# Fitting an antibody to a TRAM domain

The surface covered by this antibody is a patch of strands and adjoining loops, mixing charged, aromatic and aliphatic side chains. It belongs to a TRAM domain-containing protein from an uncultured Enorma species, and the binder is an Fv, a pair of heavy and light variable domains.

Target sequence: MKLTIERMAYGPDAVARTPEGKTVFVRGGVAGDVVEAAIDSEEKSLIHAHVERVLEPSPDRVEPPCPFVGICGG

Starting Fv: VH: QVQLVQSGSEVKKPGASVKVSCKASGYDFKTNGTSWVRQAPGQGLEWMGWILALIDGSKYGNNLQGRVTVTTDTSTATAYMEVRSLTSDDTAVYYCARDNFVTDDDGIDVWGQGTLVTVSS VL: DVVMTQSPLSLPVTLGQPASISCRSSQSLVSALGNTYLNWFQQRPGQSPRRLIYKVSNRVSGVPDRFSGSGSGTTFTLKISRVEAEDVGIYYCMQNLHYPPTFGQGTKVEIK

In silico complex, binder last:
């Protein structure tokens, strides 16, 4: 699914919303990114997902995204 | 009705540990975060850490030097915060609060009653 | 960490008169989606804090309409149009856009 990352929550996990307004916790994104994300689990009120790729990097990024998810973020 | 009920006040000696409980009711505990905030006597609010049971994930404030651990027990809808190696600077009221991610009014919205922890020699 | 700076830190007020509290953030609180993540809390003497305002200007259900919030970007204001005795306490701004969430120092409102 395509998401815009709105804000950070837990380090590698960030907050986005579906077009319908449902909250998505997304691992691997940075606030301001537009990403393609895969759903890991779906609860009634919340989705947990991970970034498959960054479609549009945040204009506020000072470094490029790491190509090896889970390696660079430790 | 959304409610957080904390364990009672504690008196500790320097070097000891304290564990505060926070029992949640009236909401989906698994999908809402729990934040911990403390307030030293006559001082402001200091965010200490956060946990979300859904992902079993936690993060802490930068000034705590690894002395704080937060955990949850989803079967009892209870969050816990432990502070180790207490000093007199840790004397404070400790609050738990719901950190809501589910609705448009997200963030820290409902607070527990607070737990006074006094550290004295 | 985003620094939240309140002024004044002490605000003696006359009952029935307006009061105004300022909050400034060291970084913009506007998200990529245009939401602004600035909250106001009230702590009455001997009580837990309660949230008054979220997203700059939205009153929490049950908060009297004499409380209003305004501002943009890095500069925000909480106003009480007519101070009542029950409004005595400490008021905090708080941001939850940037990790970690951070509070202002607090503004103590008391009746003079």
């Amino acid at each position: 699914m395509k998401l815009t990352i709105e804000r950070m929550a837990y380090g590698p996990d960030a907050v986005a919303r579906t077009p319908e307004g449902k909250t998505v916790f997304v691992r691997g994104g940075v606030a301001g990114d537009v990403v393609e994300a895969a759903i890991d689990s779906e609860e009634k009120s919340l989705i947990h997902a991970h970034v498959e790729r960054v479609l549009e990097p945040s204009p506020d990024r000072v470094e490029p995204p790491c190509p090896f998810v889970g390696i660079c973020g430790g | 009705q959304v409610q957080l009920v904390q364990s009672g006040s504690e008196v500790k000696k320097p070097g000891a540990s304290v564990k505060v409980s926070c029992k949640a009711s009236g909401y989906d505990f698994k999908t809402n975060g729990t934040s911990w905030v403390r307030q030293a006597p006559g001082q402001g609010l200091e965010w200490m850490g956060w946990i979300l049971a859904l992902i079993d994930g936690s993060k802490y404030g930068n000034n705590l030097q690894g002395r704080v651990t937060v955990t949850t027990d989803t079967s009892t809808a209870t969050a816990y915060m432990e502070v180790r190696s207490l000093t007199s600077d840790d004397t404070a009221v400790y609050y738990c609060a719901r950190d809501n991610f589910v609705t448009d009014d997200d963030g820290i919205d409902v607070w527990g009653q607070g737990t006074l922890v006094t550290v004295s020699s | 960490d985003v620094v939240m700076t309140q002024s004044p830190l002490s605000l003696p007020v006359t009952l029935g008169q307006p009061a105004s509290i300022s909050c400034r953030s060291s970084q913009s609180l506007v998200s990529a989606l245009g939401n602004t993540y600035l909250n106001w809390f009230q702590q009455r003497p001997g009580q837990s804090p309660r949230r008054l305002i979220y997203k700059v200007s939205n009153r929490v259900s049950g908060v009297p309409d004499r409380f209003s919030g305004s501002g943009s970007g890095t500069t925000f204001t909480l106003k009480i149009s007519r101070v009542e005795a029950e409004d005595v306490g400490i008021y905090y701004c708080m941001q939850n856009l940037h990790y970690p969430p951070t509070f202002g120092q607090g503004t103590k409102v008391e009746i003079k």

Every structure and binding outcome here comes from computation, not from experiment. Residues are numbered sequentially along each chain, and binder residues are marked heavy or light. Each variant is compared with the parent sequence, the best design up to that point.

## The heavy-chain loops and the edge of CDR-L1

What does heavy p.Ile51Tyr do in CDR-H2? The variant scores level with the parent sequence. Neither isoleucine nor tyrosine keeps a steady contact with the target, so the added ring apparently has nothing to offer.

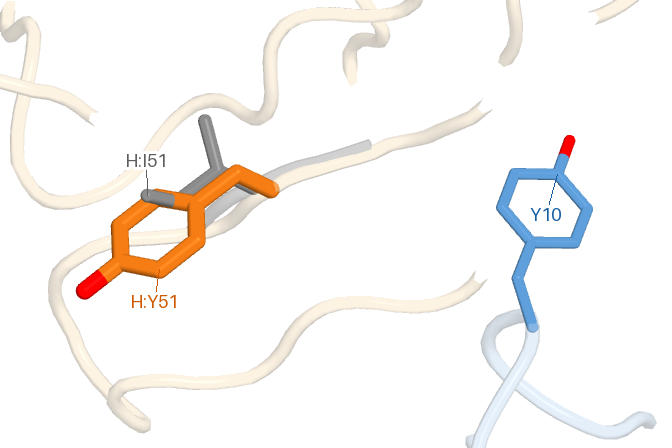
Heavy p.Ile51Tyr is shown with target Tyr10, with the old side chain in gray, the new one in orange and target residues in blue. Only one of the repeated predictions is pictured each time, with dashes for its possible hydrogen bonds; some don't hold up in repeat predictions, and the text doesn't count them.

How does heavy p.Asp106Arg fare in CDR-H3? It is predicted to weaken binding. The aspartate forms salt bridges with target Arg7 and Arg17, whereas the arginine variant cannot be placed reliably on the target. The likely cause is that a positive charge now faces a positive patch.

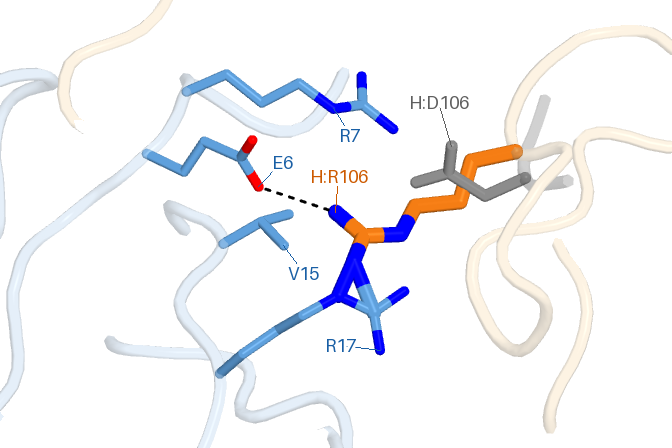
Heavy p.Asp106Arg is shown with target Glu6, Arg7, Val15 and Arg17.

What follows from light p.Leu33Met in CDR-L1? Predicted binding hardly moves. Methionine rests against target Thr4 and Glu6 just as leucine does, so one greasy side chain seems to stand in for the other.

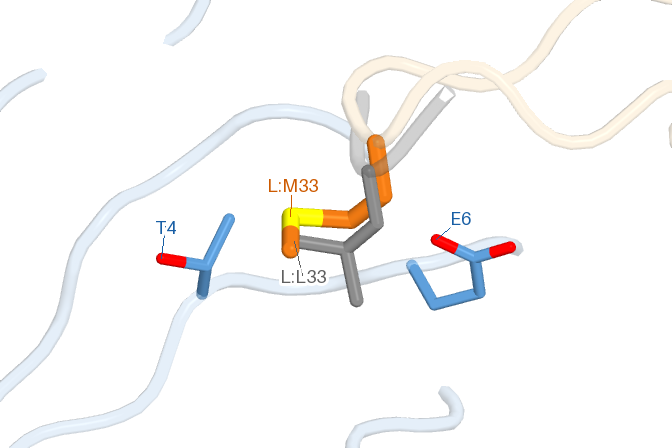
Light p.Leu33Met is shown with target Thr4 and Glu6.

What happens with heavy p.Trp50Glu in CDR-H2? This variant scores below the parent sequence. Tryptophan lies against target Ala9, Tyr10 and Phe25, and with glutamate the modelled binding arrangement becomes uncertain. Trading a broad ring for a charge probably suits this largely nonpolar patch poorly.

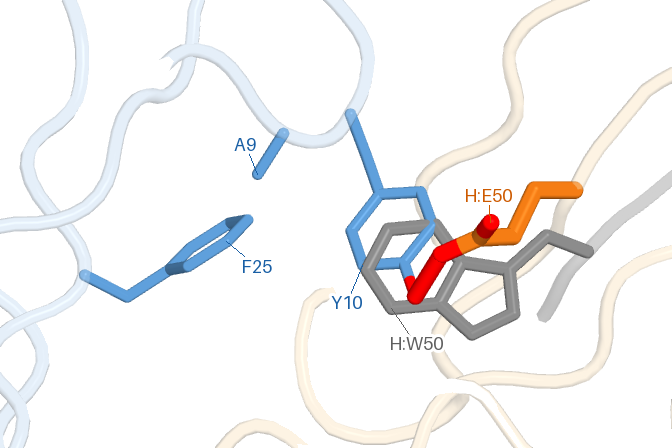
Heavy p.Trp50Glu is shown with target Ala9, Tyr10 and Phe25.

And heavy p.Trp50Tyr? The two designs score about alike. Tyrosine keeps the contact with target Tyr10 but not those with Ala9 and Phe25, while the backbone of heavy Val102 gains a hydrogen bond to target Thr23. Taken with the glutamate result, this suggests that an aromatic ring matters more here than its exact size.

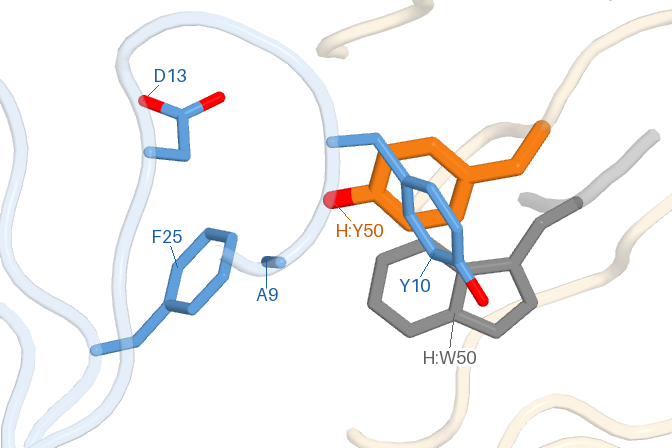
Heavy p.Trp50Tyr is shown with target Ala9, Tyr10, Asp13 and Phe25.

## The light chain around target Glu6 and Arg7

What is the effect of light p.Asn35Ser in CDR-L1? Binding is predicted to stay much the same. Asparagine presses against target Glu6 and hydrogen-bonds to it, while the shorter serine only grazes it. The bond may be dispensable because light Ser31 and Tyr37 also serve that glutamate.

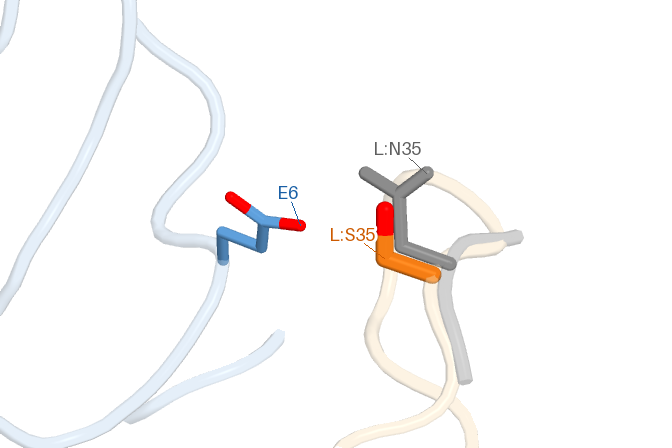
Light p.Asn35Ser is shown with target Glu6.

How does light p.Tyr37Arg, in the same loop, compare? It scores on a par with the parent sequence. Tyrosine hydrogen-bonds to target Glu6 and lies against both Glu6 and Arg7. Arginine forms a salt bridge with Glu6, but its contact with Arg7 brings like charges together. Light Asn96 and Leu97 also lose hold of target Arg7, and heavy Thr31 of target Glu43, so gains and losses may cancel.

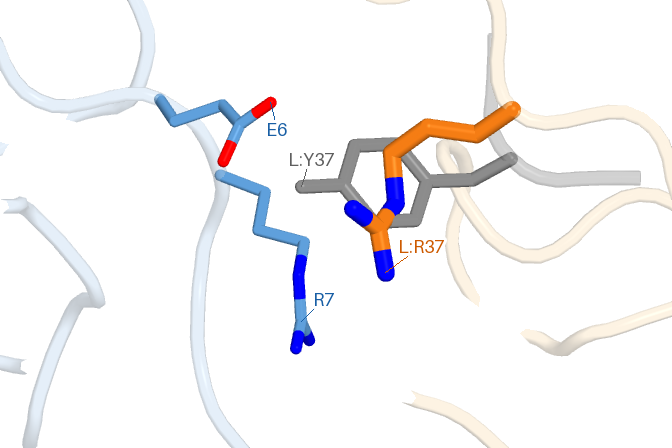
Light p.Tyr37Arg is shown with target Glu6 and Arg7.

What comes of light p.Leu97Tyr in CDR-L3? No clear change in binding is predicted. Tyrosine preserves leucine's contact with target Arg7 and also reaches target Ala31, but that extra touch seems to add little.

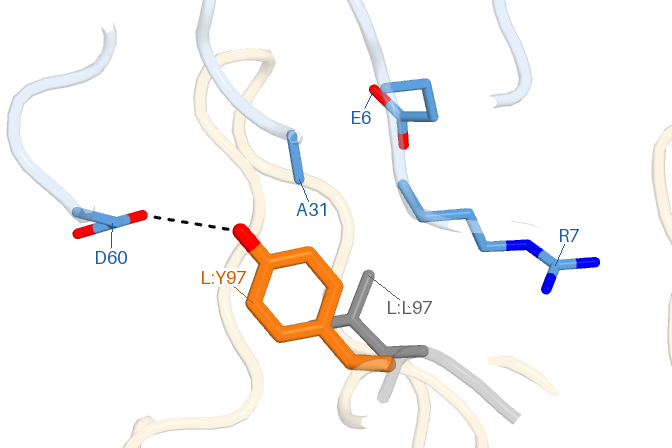
Light p.Leu97Tyr is shown with target Glu6, Arg7, Ala31 and Asp60.

Where does light p.Ala32Val leave the design? This CDR-L1 substitution is predicted to strengthen binding and joins the parent sequence. Alanine only brushes target Thr4, Ile5, Glu6 and Gly32, whereas valine sits firmly against Glu6 and Gly32. Its added methyl groups plausibly fill the room left beside a glycine, which has no side chain.

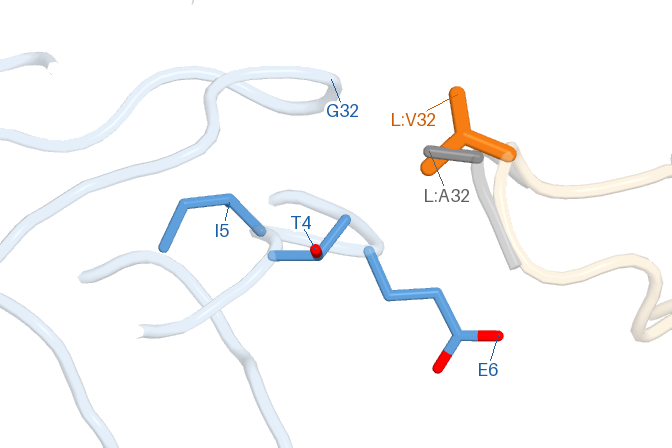
Light p.Ala32Val is shown with target Thr4, Ile5, Glu6 and Gly32.

What about light p.Asn96Asp in CDR-L3? The result is a near tie with the parent sequence. Aspartate retains the backbone hydrogen bond to target Arg7 and adds a salt bridge to it. Heavy Asp99 gains contact with target Tyr10, and light Tyr99 with target Ala9. However, heavy Lys59 leaves Tyr10, and heavy Phe101 leaves Arg7 and Ala9, which may offset the new charge pair.

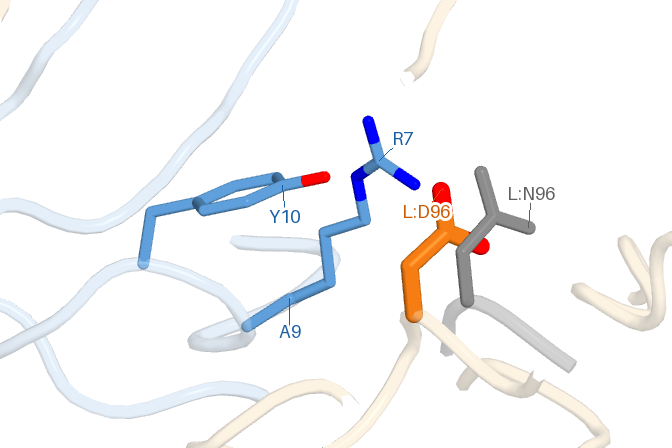
Light p.Asn96Asp is shown with target Arg7, Ala9 and Tyr10.

## CDR-H2 and the target's Ser41–His48 stretch

What does heavy p.Leu54Phe do in CDR-H2? It scores above the parent sequence and is carried forward. Leucine touches target Glu43 and Leu46, and phenylalanine extends this to Ser41, Glu42, Ile47 and His48. The wider, flat ring probably covers the strands better. Even a stretch bearing glutamates offers carbon atoms for a ring to lean on.

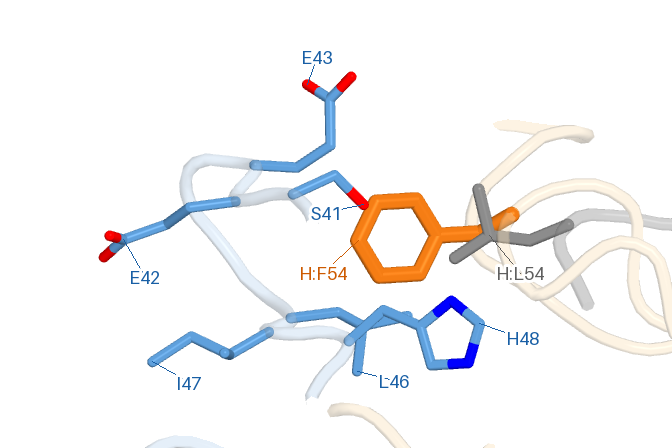
Heavy p.Leu54Phe is shown with target Ser41, Glu42, Glu43, Leu46, Ile47 and His48.

## The light chain along target Glu6 to Tyr10

How does light p.Tyr37Asp fare in CDR-L1? It is predicted to weaken binding sharply. Tyrosine's hydrogen bond to target Glu6 and its packing against Glu6 and Arg7 vanish, and aspartate makes no lasting contact in their place. Heavy Trp47 also loses target Tyr10, and heavy Phe101 loses target Arg7 and Ala9. Aspartate is probably too short to span the gap, and Glu6 may repel its charge.

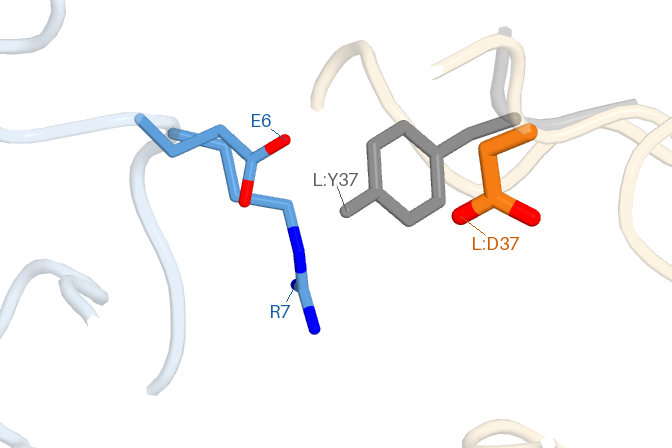
Light p.Tyr37Asp is shown with target Glu6 and Arg7.

What is the outcome of light p.Tyr99Pro in CDR-L3? Binding is predicted to strengthen, and the parent sequence takes on this substitution too. Tyrosine lies against target Tyr10 and shares a main-chain hydrogen bond with target Ala9. Proline gives up that bond but nestles against both Met8 and Tyr10. Its compact ring may fit more closely or stiffen the loop, though the contacts cannot settle which.

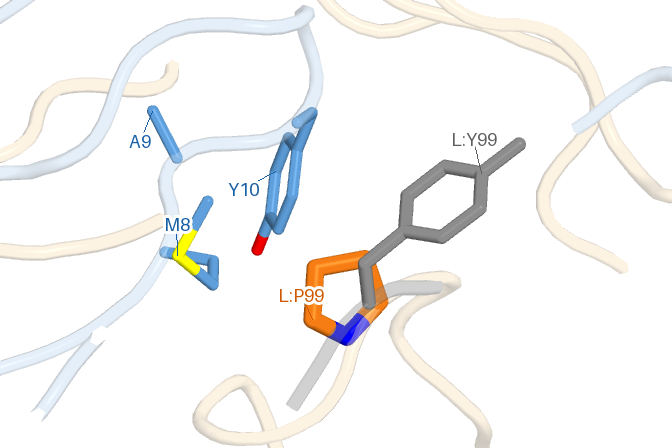
Light p.Tyr99Pro is shown with target Met8, Ala9 and Tyr10.

What does light p.Tyr37Arg do in the current parent sequence? This time it scores below its parent. Arginine again lies against the like-charged target Arg7, but now it makes no salt bridge to replace tyrosine's hydrogen bond with target Glu6. CDR-H3 contacts shift as well: heavy Asp99 engages target Tyr10, heavy Phe101 leaves target Ala9, and hydrogen bonding to target Arg17 passes from heavy Phe101 and Thr103 to the heavy Val102 backbone. Uncompensated repulsion may explain why a once neutral substitution now carries a cost.

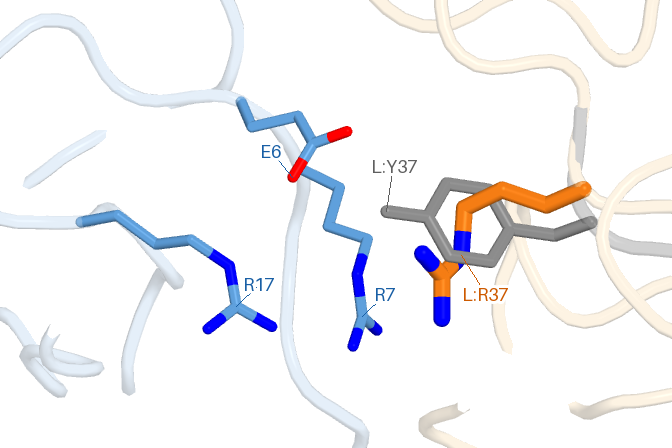
Light p.Tyr37Arg is shown with target Glu6, Arg7 and Arg17.

How does light p.Leu33Asn compare in CDR-L1? Predicted binding is essentially unchanged. Asparagine lies against target Glu6 as leucine does, and light Val32 gains a main-chain hydrogen bond with that residue. The position seems to accept polar and nonpolar side chains alike.

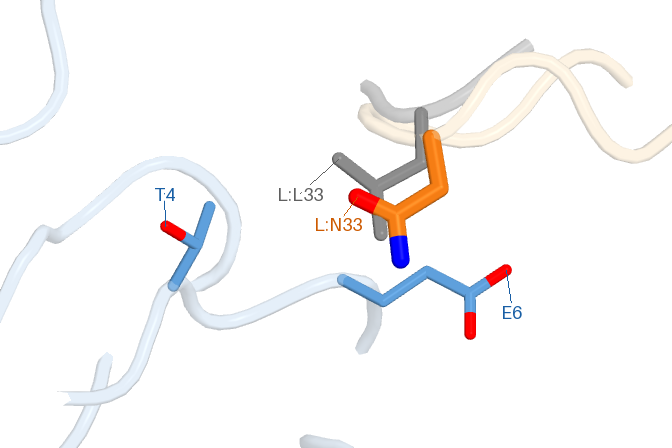
Light p.Leu33Asn is shown with target Thr4 and Glu6.

What happens with light p.Asn96Pro in CDR-L3? It scores neither clearly above nor clearly below the parent sequence. The backbone hydrogen bond to target Arg7 survives, and another forms to target Tyr10. Asparagine, aspartate and proline all keep the Arg7 bond, which suggests that this position works mainly through its backbone.

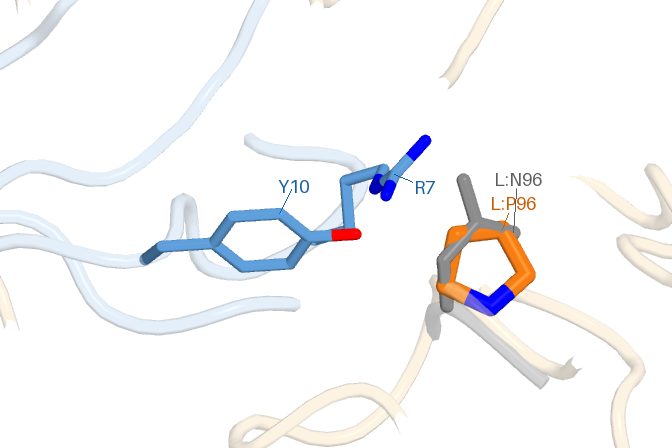
Light p.Asn96Pro is shown with target Arg7 and Tyr10.

## The whole interface

The best design carries heavy p.Leu54Phe + light p.Ala32Val + light p.Tyr99Pro. It scores far above the starting Fv, and its interface is predicted with confidence.

Final Fv: VH: QVQLVQSGSEVKKPGASVKVSCKASGYDFKTNGTSWVRQAPGQGLEWMGWILAFIDGSKYGNNLQGRVTVTTDTSTATAYMEVRSLTSDDTAVYYCARDNFVTDDDGIDVWGQGTLVTVSS VL: DVVMTQSPLSLPVTLGQPASISCRSSQSLVSVLGNTYLNWFQQRPGQSPRRLIYKVSNRVSGVPDRFSGSGSGTTFTLKISRVEAEDVGIYYCMQNLHPPPTFGQGTKVEIK

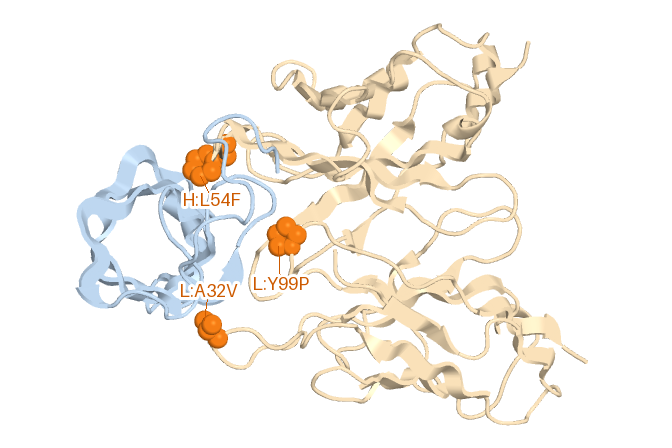
The whole final complex is shown with the target in pale blue, the binder in pale orange and the side chains that differ from the start as orange spheres.

The predictions favor close nonpolar packing at three places: a broad ring at heavy 54 over target Ser41–Glu43 and Leu46–His48, valine at light 32 beside target Glu6 and Gly32, and proline at light 99 against target Met8 and Tyr10.

They also favor keeping an aromatic ring at heavy 50 against target Tyr10, aspartate at heavy 106 facing target Arg7, and tyrosine at light 37 spanning target Glu6 and Arg7. Heavy Phe101, which covers target Arg7, Ala9, Tyr10, Val15 and Phe25, and heavy Lys30, which pairs with target Glu43, also contribute contacts, but neither is tested by substitution.

Heavy 51 and light 33, 35, 96 and 97 tolerate the changes tried, and an added hydrogen bond or salt bridge does not by itself ensure stronger predicted binding. The choices to avoid, on these predictions, are a positive charge at heavy 106, glutamate at heavy 50, and a charged residue at light 37, above all aspartate.